Scientist: The target is the ribonuclease P protein component from an Acidobacteriota bacterium: MPSHRLPPLRRIRRRDEFQHVFDQGRRVHGRYFTLVAAPNGGPSDRLGIVASRKIGGAVTRNRAKRLIREMFRRYTDSSSHPRSSRADIVVIPRAGMTEVAFDELVKDFEGSLGRIVRSSIS

The starting nanobody, numbered sequentially along its chain, is: QVQLQESGGGLVQAGGSLRLSCKASGITLRYSFVTWYRQAPGKERELVALITDDGNEYTVDSVKGRFTISRDNVQNTVYLEMNNLKPEDTAVYYCNATPPDSFEQYWGQGTQVTVSS

Predicted starting complex, target first:
């Protein structure tokens, strides 16, 4: 079966990388999550996830992470946009997002991220 | 006109506690993404804690279990409760807010926290 995990080059891994996104990134309040995104100057978009105990226990947090990784994979796989605008994207899920239809999550993610990208490109 | 004002900083002995406040005017913090940062002399500004518009809270590992972020919607204020303070927590602490219908980030002036050993 194809892997549903993101390869290392597509993940924000270190604390200083997360901190950079929070320090320099633009913030968008989506319906089901908050996004923070900053340009990364690298070859690909990268994903970070901050799922706190407030959204639920470990099972719920792991489900949220799986849904967010799948959303991100669909976004990056379906994108034909120029690669010069690669970003580190941190997703902070809201409580209850694991109960939302996946297509609604995807719409919210793509719409929210589009608002960040358009403001960056100007 | 949007203003954020931090308060509650000061000098405290190691192991002590402080509560920082970030009071806003011109925006409603209830619906804002609010972040506490700190900057020690000669170092880059770093994230400490954040709270989302829906109350989702995050603190960085270096202060996890010691610092707690919270919001009082009646007072239009976000707090940072700091316990078991260490000399390495010494910094100017800033709050930052992004309201829900804007990309604008608003910064406070900062409040000094000094932890003596």

Colleague: Every structure and every effect on binding here is a computer prediction, not a measurement.

Scientist: What happens with T52Y and D54W, both in CDR2?

Colleague: The pair is predicted to be harmful. In the starting design, binder Thr52 rests against target Ile92, and binder Asp54 forms a salt bridge with target Arg94. The variant has no reliable pose, perhaps because two large rings crowd this patch.

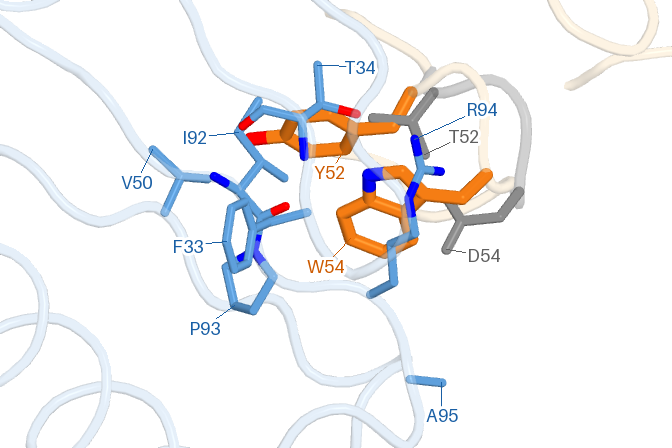
T52Y and D54W are laid onto the earlier pose near target Ile92 and Arg94, with old side chains gray, new ones orange and target residues blue. Each close-up shows one of several predicted models, with close polar atoms joined by dashes; the discussion ignores those that don't recur across predictions.

Scientist: And L29F in CDR1 with Q105R in CDR3?

Colleague: These are predicted to be helpful, and both enter the incumbent. Binder position 29 makes no steady contact either way. Binder Gln105 hydrogen-bonds to the backbone of target Gly25, while arginine also reaches those of Phe22 and Asp23. Its multiple donors plausibly suit the carbonyls at this helix end, though its effect isn't isolated.

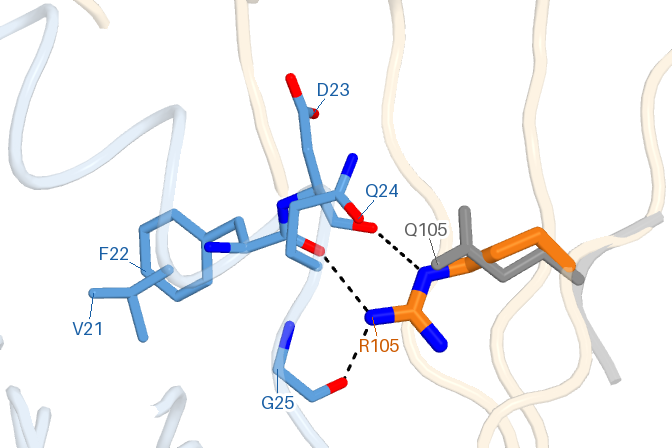
Q105R is shown beside target Phe22, Asp23 and Gly25, with the old binder laid onto the new pose.

Scientist: How about E57L in CDR2 and S102M in CDR3?

Colleague: Together they are predicted to be harmful. Binder Glu57 only grazes target Ser52, and leucine makes no steady contact. Either residue at binder position 102 just brushes target Arg27. The hydrophobic replacements find no real packing, and binder Arg45 and Leu47 lose backbone hydrogen bonds to target Gln19.

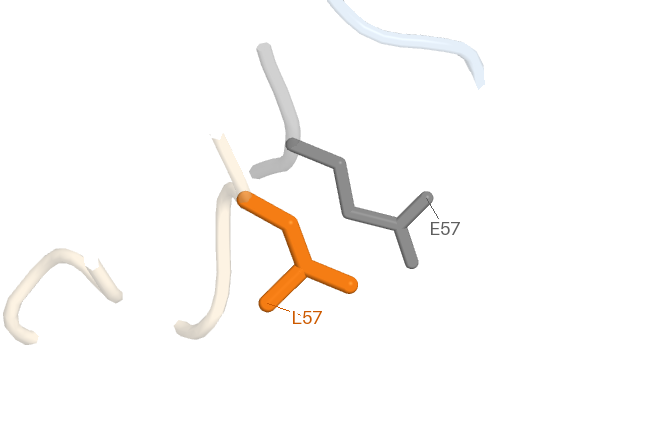
E57L is shown with no target residue close enough to draw.

Scientist: What about F33E in CDR1 with G55K in CDR2?

Colleague: That is predicted to be very harmful, with no dependable pose. The incumbent's Phe33 lies on target Arg27, Thr34, Val36 and Ile92, a largely nonpolar surface where a carboxylate probably fits poorly. Binder Gly55 sits by target Lys54, so a lysine there could add repulsion.

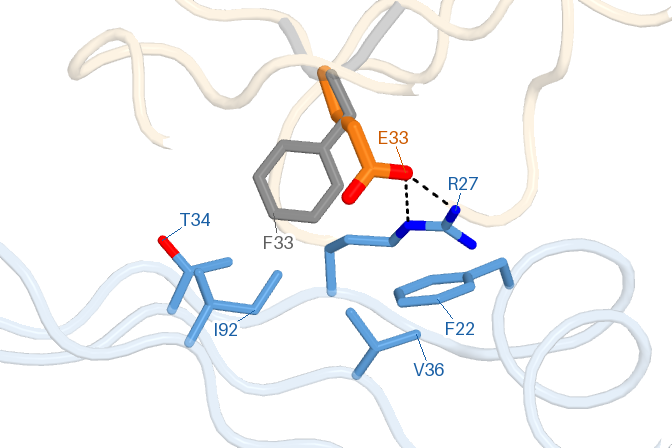
F33E is shown among target Phe22, Arg27, Thr34, Val36 and Ile92.

Scientist: Suppose we combine S32A, T52S and T98Y, one in each CDR?

Colleague: The trio is predicted to be helpful and carries forward. Binder position 32 still only skims target Arg27, and binder Ser52 keeps threonine's packing on target Ile92. Binder Tyr98 retains the packing and backbone hydrogen bond to Arg27, adding a bond to that residue's own backbone. That may contribute, as may new packing of binder Tyr37 on target Gln19 and binder Tyr58 on target Phe18.

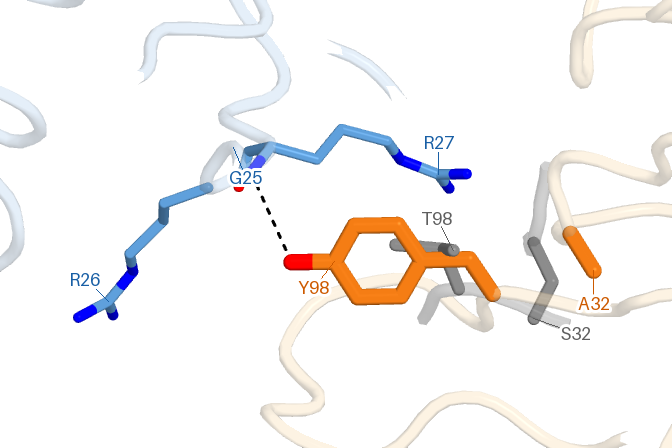
T98Y and S32A are shown near target Gly25, Arg26 and Arg27.

Scientist: What do Y98S and P100K do in CDR3?

Colleague: The prediction is that they are very harmful. Binder Ser98 loses tyrosine's packing and hydrogen bonds with target Arg27, leaving only glancing contact. Binder Lys100, like the proline, scarcely meets the target. Losing the ring's hold on Arg27 is a plausible cause.

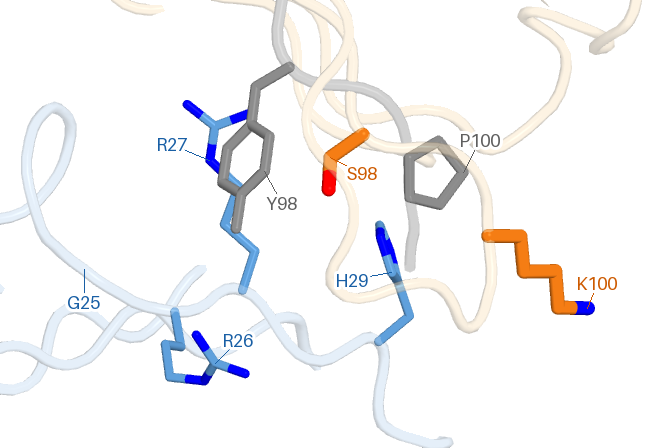
Y98S and P100K are shown near target Arg26, Arg27 and His29.

Scientist: And D54Y and G55D in CDR2, plus P100G in CDR3?

Colleague: This combination is predicted to be helpful, so the incumbent takes all three. Binder Tyr54 replaces a salt bridge to target Arg94 with packing, and binder Asp55 gains a salt bridge to target Lys54. Binder Gly100 stays peripheral, while binder Asp53 switches its salt bridge from Arg94 to target Arg27. The loop's acids may now be better placed for this basic surface.

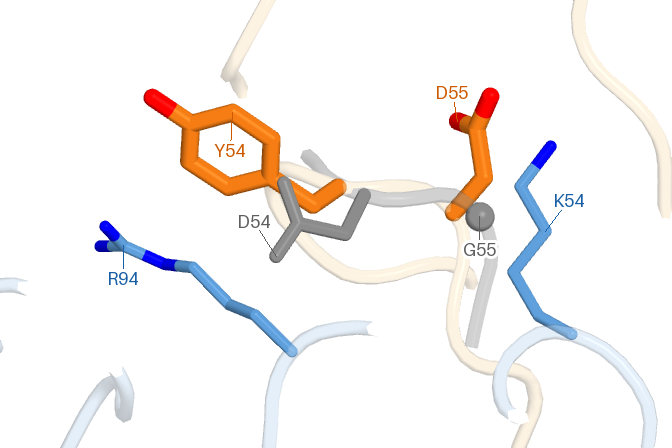
D54Y and G55D are shown with target Lys54 and Arg94.

Scientist: How do S52N, D53E and Y98H fare?

Colleague: They are predicted to be harmful. Binder Asn52 loses serine's packing on target Ile92, and binder His98 lacks tyrosine's extra bond to the target Arg27 backbone. Binder Glu53 keeps the Arg27 salt bridge and adds a hydrogen bond to target His29. However, binder Asn56 loses its bonds to the backbones of target Ser52 and Pro93, suggesting that longer side chains unsettle CDR2.

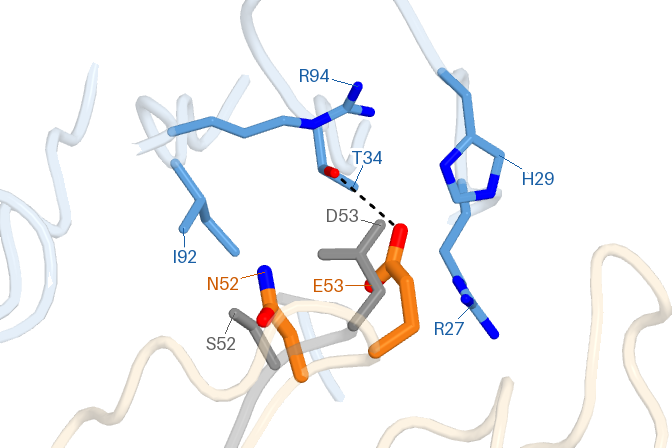
D53E and S52N are shown near target Arg27, His29, Thr34 and Ile92.

Scientist: What about F33Y with L50K and S52R in CDR2?

Colleague: That set is predicted to be very harmful, and the pose becomes uncertain. The incumbent's Phe33 and Leu50 both lean on target Phe22, with binder Ser52 against target Ile92. Putting a hydroxyl and two positive charges into this nonpolar patch is probably costly, though the tyrosine can't be judged separately.

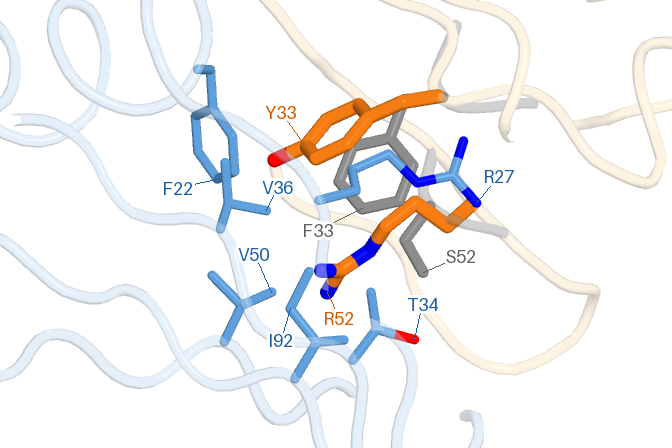
F33Y and S52R are laid onto the earlier pose near target Phe22, Val36 and Ile92.

Scientist: And F33L with D55G?

Colleague: A very harmful effect is predicted. Binder Leu33 still meets target Phe22, Arg27 and Ile92, but loses phenylalanine's reach to Thr34 and Val36. Binder Gly55 gives up the salt bridge to target Lys54. Earlier incumbents had that glycine, which hints that the smaller hydrophobe matters too.

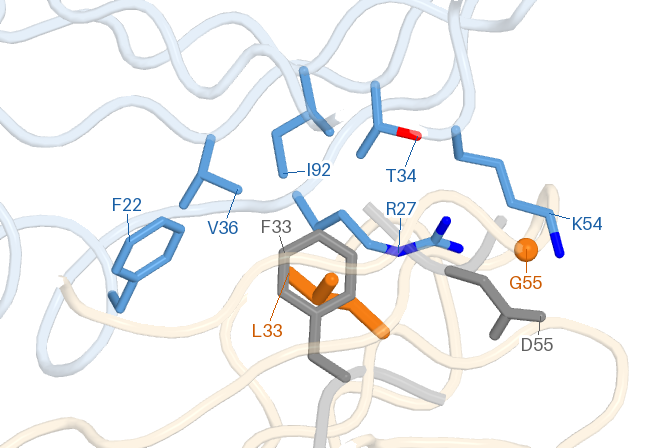
F33L and D55G are shown with target Phe22, Arg27, Thr34, Val36, Lys54 and Ile92.

Scientist: What if N56T in CDR2 accompanies Y98S?

Colleague: This variant is predicted to be harmful. Binder Thr56 packs against target Val50, Ser52 and Ile92, but lacks asparagine's hydrogen bonds to target Ser52 and the Pro93 backbone. Binder Ser98 manages a hydrogen bond to target Arg27 without tyrosine's packing. Either loss could be responsible.

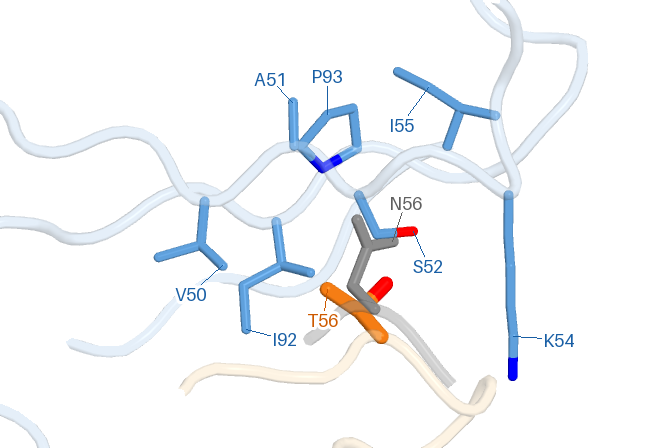
N56T is shown beside target Val50, Ser52, Ile92 and Pro93.

Scientist: How about S52V, E57Q and, in CDR3, P99W?

Colleague: These are predicted to be very harmful, leaving no trustworthy pose. In the incumbent, Ser52 contacts target Ile92, while Glu57 and Pro99 bond through their backbones to target Ser52 and Arg27, respectively. Replacing proline might reshape CDR3, but the contacts don't identify the cause.

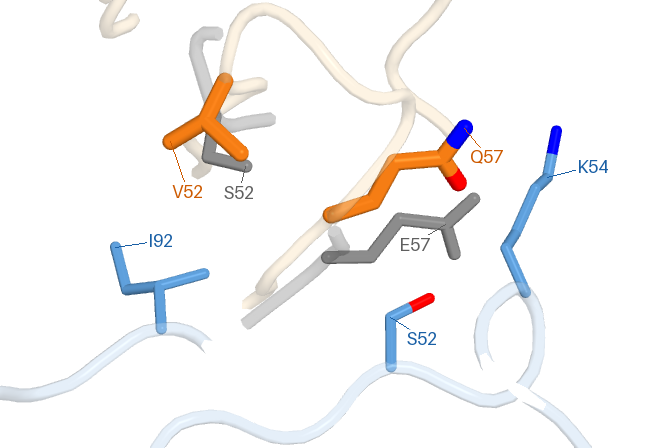
E57Q and S52V are shown near target Ser52, Lys54 and Ile92.

Scientist: And Y31H in CDR1 with G100R?

Colleague: The pair is predicted to be harmless but no real gain, so the incumbent stays. Binder His31 loses tyrosine's backbone hydrogen bond to target Arg27, while binder Arg100 gains one that glycine lacked. Binder Asp53 also loses its salt bridge. The changes may offset each other, and a positive charge at position 100 seems tolerable here.

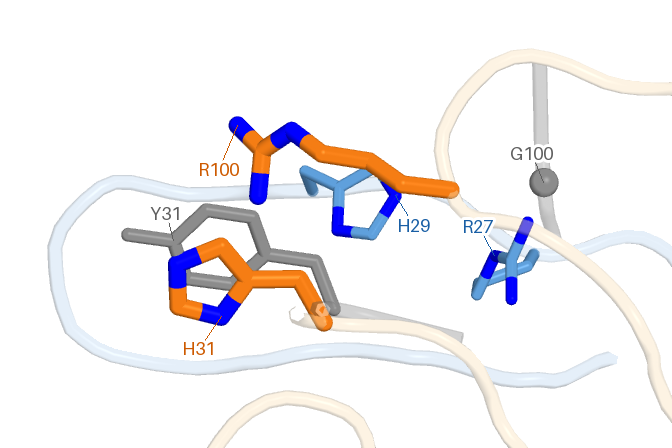
G100R and Y31H are shown near target Arg27 and His29.

Scientist: What follows from Y31K, S52F and D53F?

Colleague: They are predicted to be very harmful, and no convincing pose emerges. The incumbent's Tyr31 bonds through its backbone to target Arg27, and its Asp53 pairs with that arginine and hydrogen-bonds to target Thr34. Phenylalanine can do neither of aspartate's jobs, and a second ring at binder position 52 may crowd target Ile92.

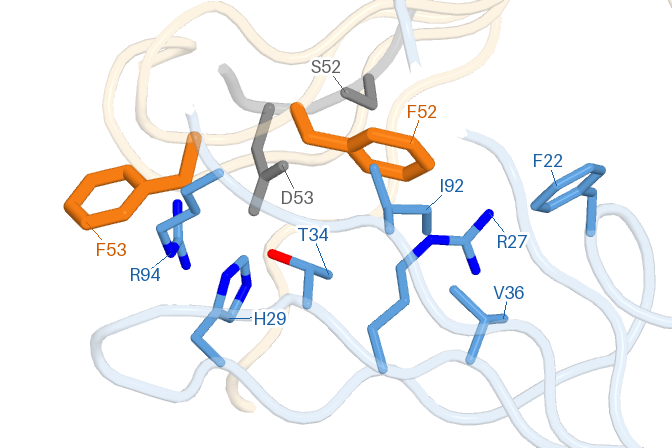
D53F and S52F are shown near target Arg27, Thr34 and Ile92.

Scientist: What about A32Y with F33E?

Colleague: Here the predicted effect is very harmful, with an unresolved pose. Binder Ala32 hardly contacts target Arg27, whereas binder Phe33 spans the patch from target Phe22 to Ile92. Both variants containing F33E fare similarly, which points to the lost ring, although neither isolates it.

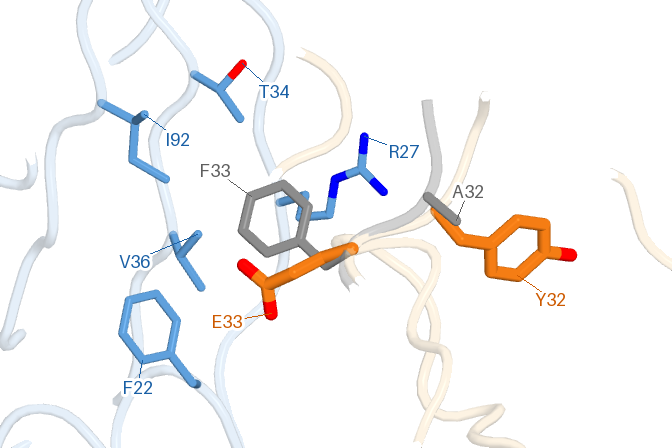
F33E and A32Y are laid onto the earlier pose near target Phe22, Arg27 and Ile92.

Scientist: And N56T with Y58N in CDR2?

Colleague: This pairing is predicted to be very harmful, without a credible pose. The incumbent's Asn56 hydrogen-bonds to target Ser52 and Pro93, and its Tyr58 covers target Phe18, Phe22 and Val50. A small polar asparagine probably cannot replace that ring, compounding the likely loss of hydrogen bonds at position 56.

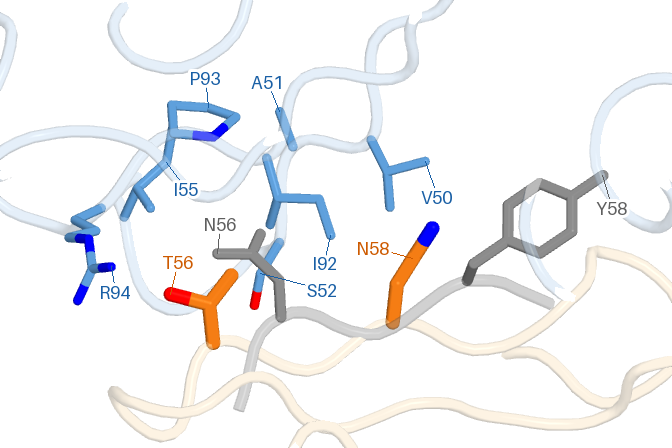
N56T and Y58N are shown near target Val50, Ser52, Ile92 and Pro93.

Scientist: Which design comes out best overall?

Colleague: The one carrying L29F, S32A, T52S, D54Y, G55D, T98Y, P100G and Q105R. It has a confidently modelled interface and is predicted to be far better than the start: QVQLQESGGGLVQAGGSLRLSCKASGITFRYAFVTWYRQAPGKERELVALISDYDNEYTVDSVKGRFTISRDNVQNTVYLEMNNLKPEDTAVYYCNAYPGDSFERYWGQGTQVTVSS

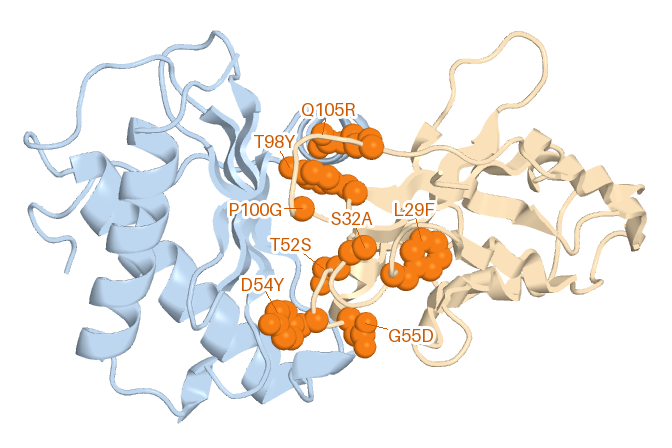
The final complex shows the target in pale blue and the binder in pale orange, with side chains that differ from the start as orange spheres.

Scientist: So what does this target want from a binder?

Colleague: The predictions favor nonpolar cover for target Phe18, Phe22, Val36, Val50 and Ile92, supplied by binder Phe33, Leu50 and Tyr58, with a small serine at binder position 52. Around it, they favor binder Tyr98 and Asp53 on target Arg27, binder Tyr54 on target Arg94, and binder Asp55 opposite target Lys54. Binder Asn56 and Arg105 provide hydrogen bonds to exposed target backbone, while framework Tyr37 and Leu47 hold the helix around target Gln19.

Since the mutations come in groups, individual roles remain inferences. Still, the predictions argue against charges in the nonpolar patch, bulk at binder position 52, shrinking the rings at 33, 58 or 98, and giving up the amide at 56.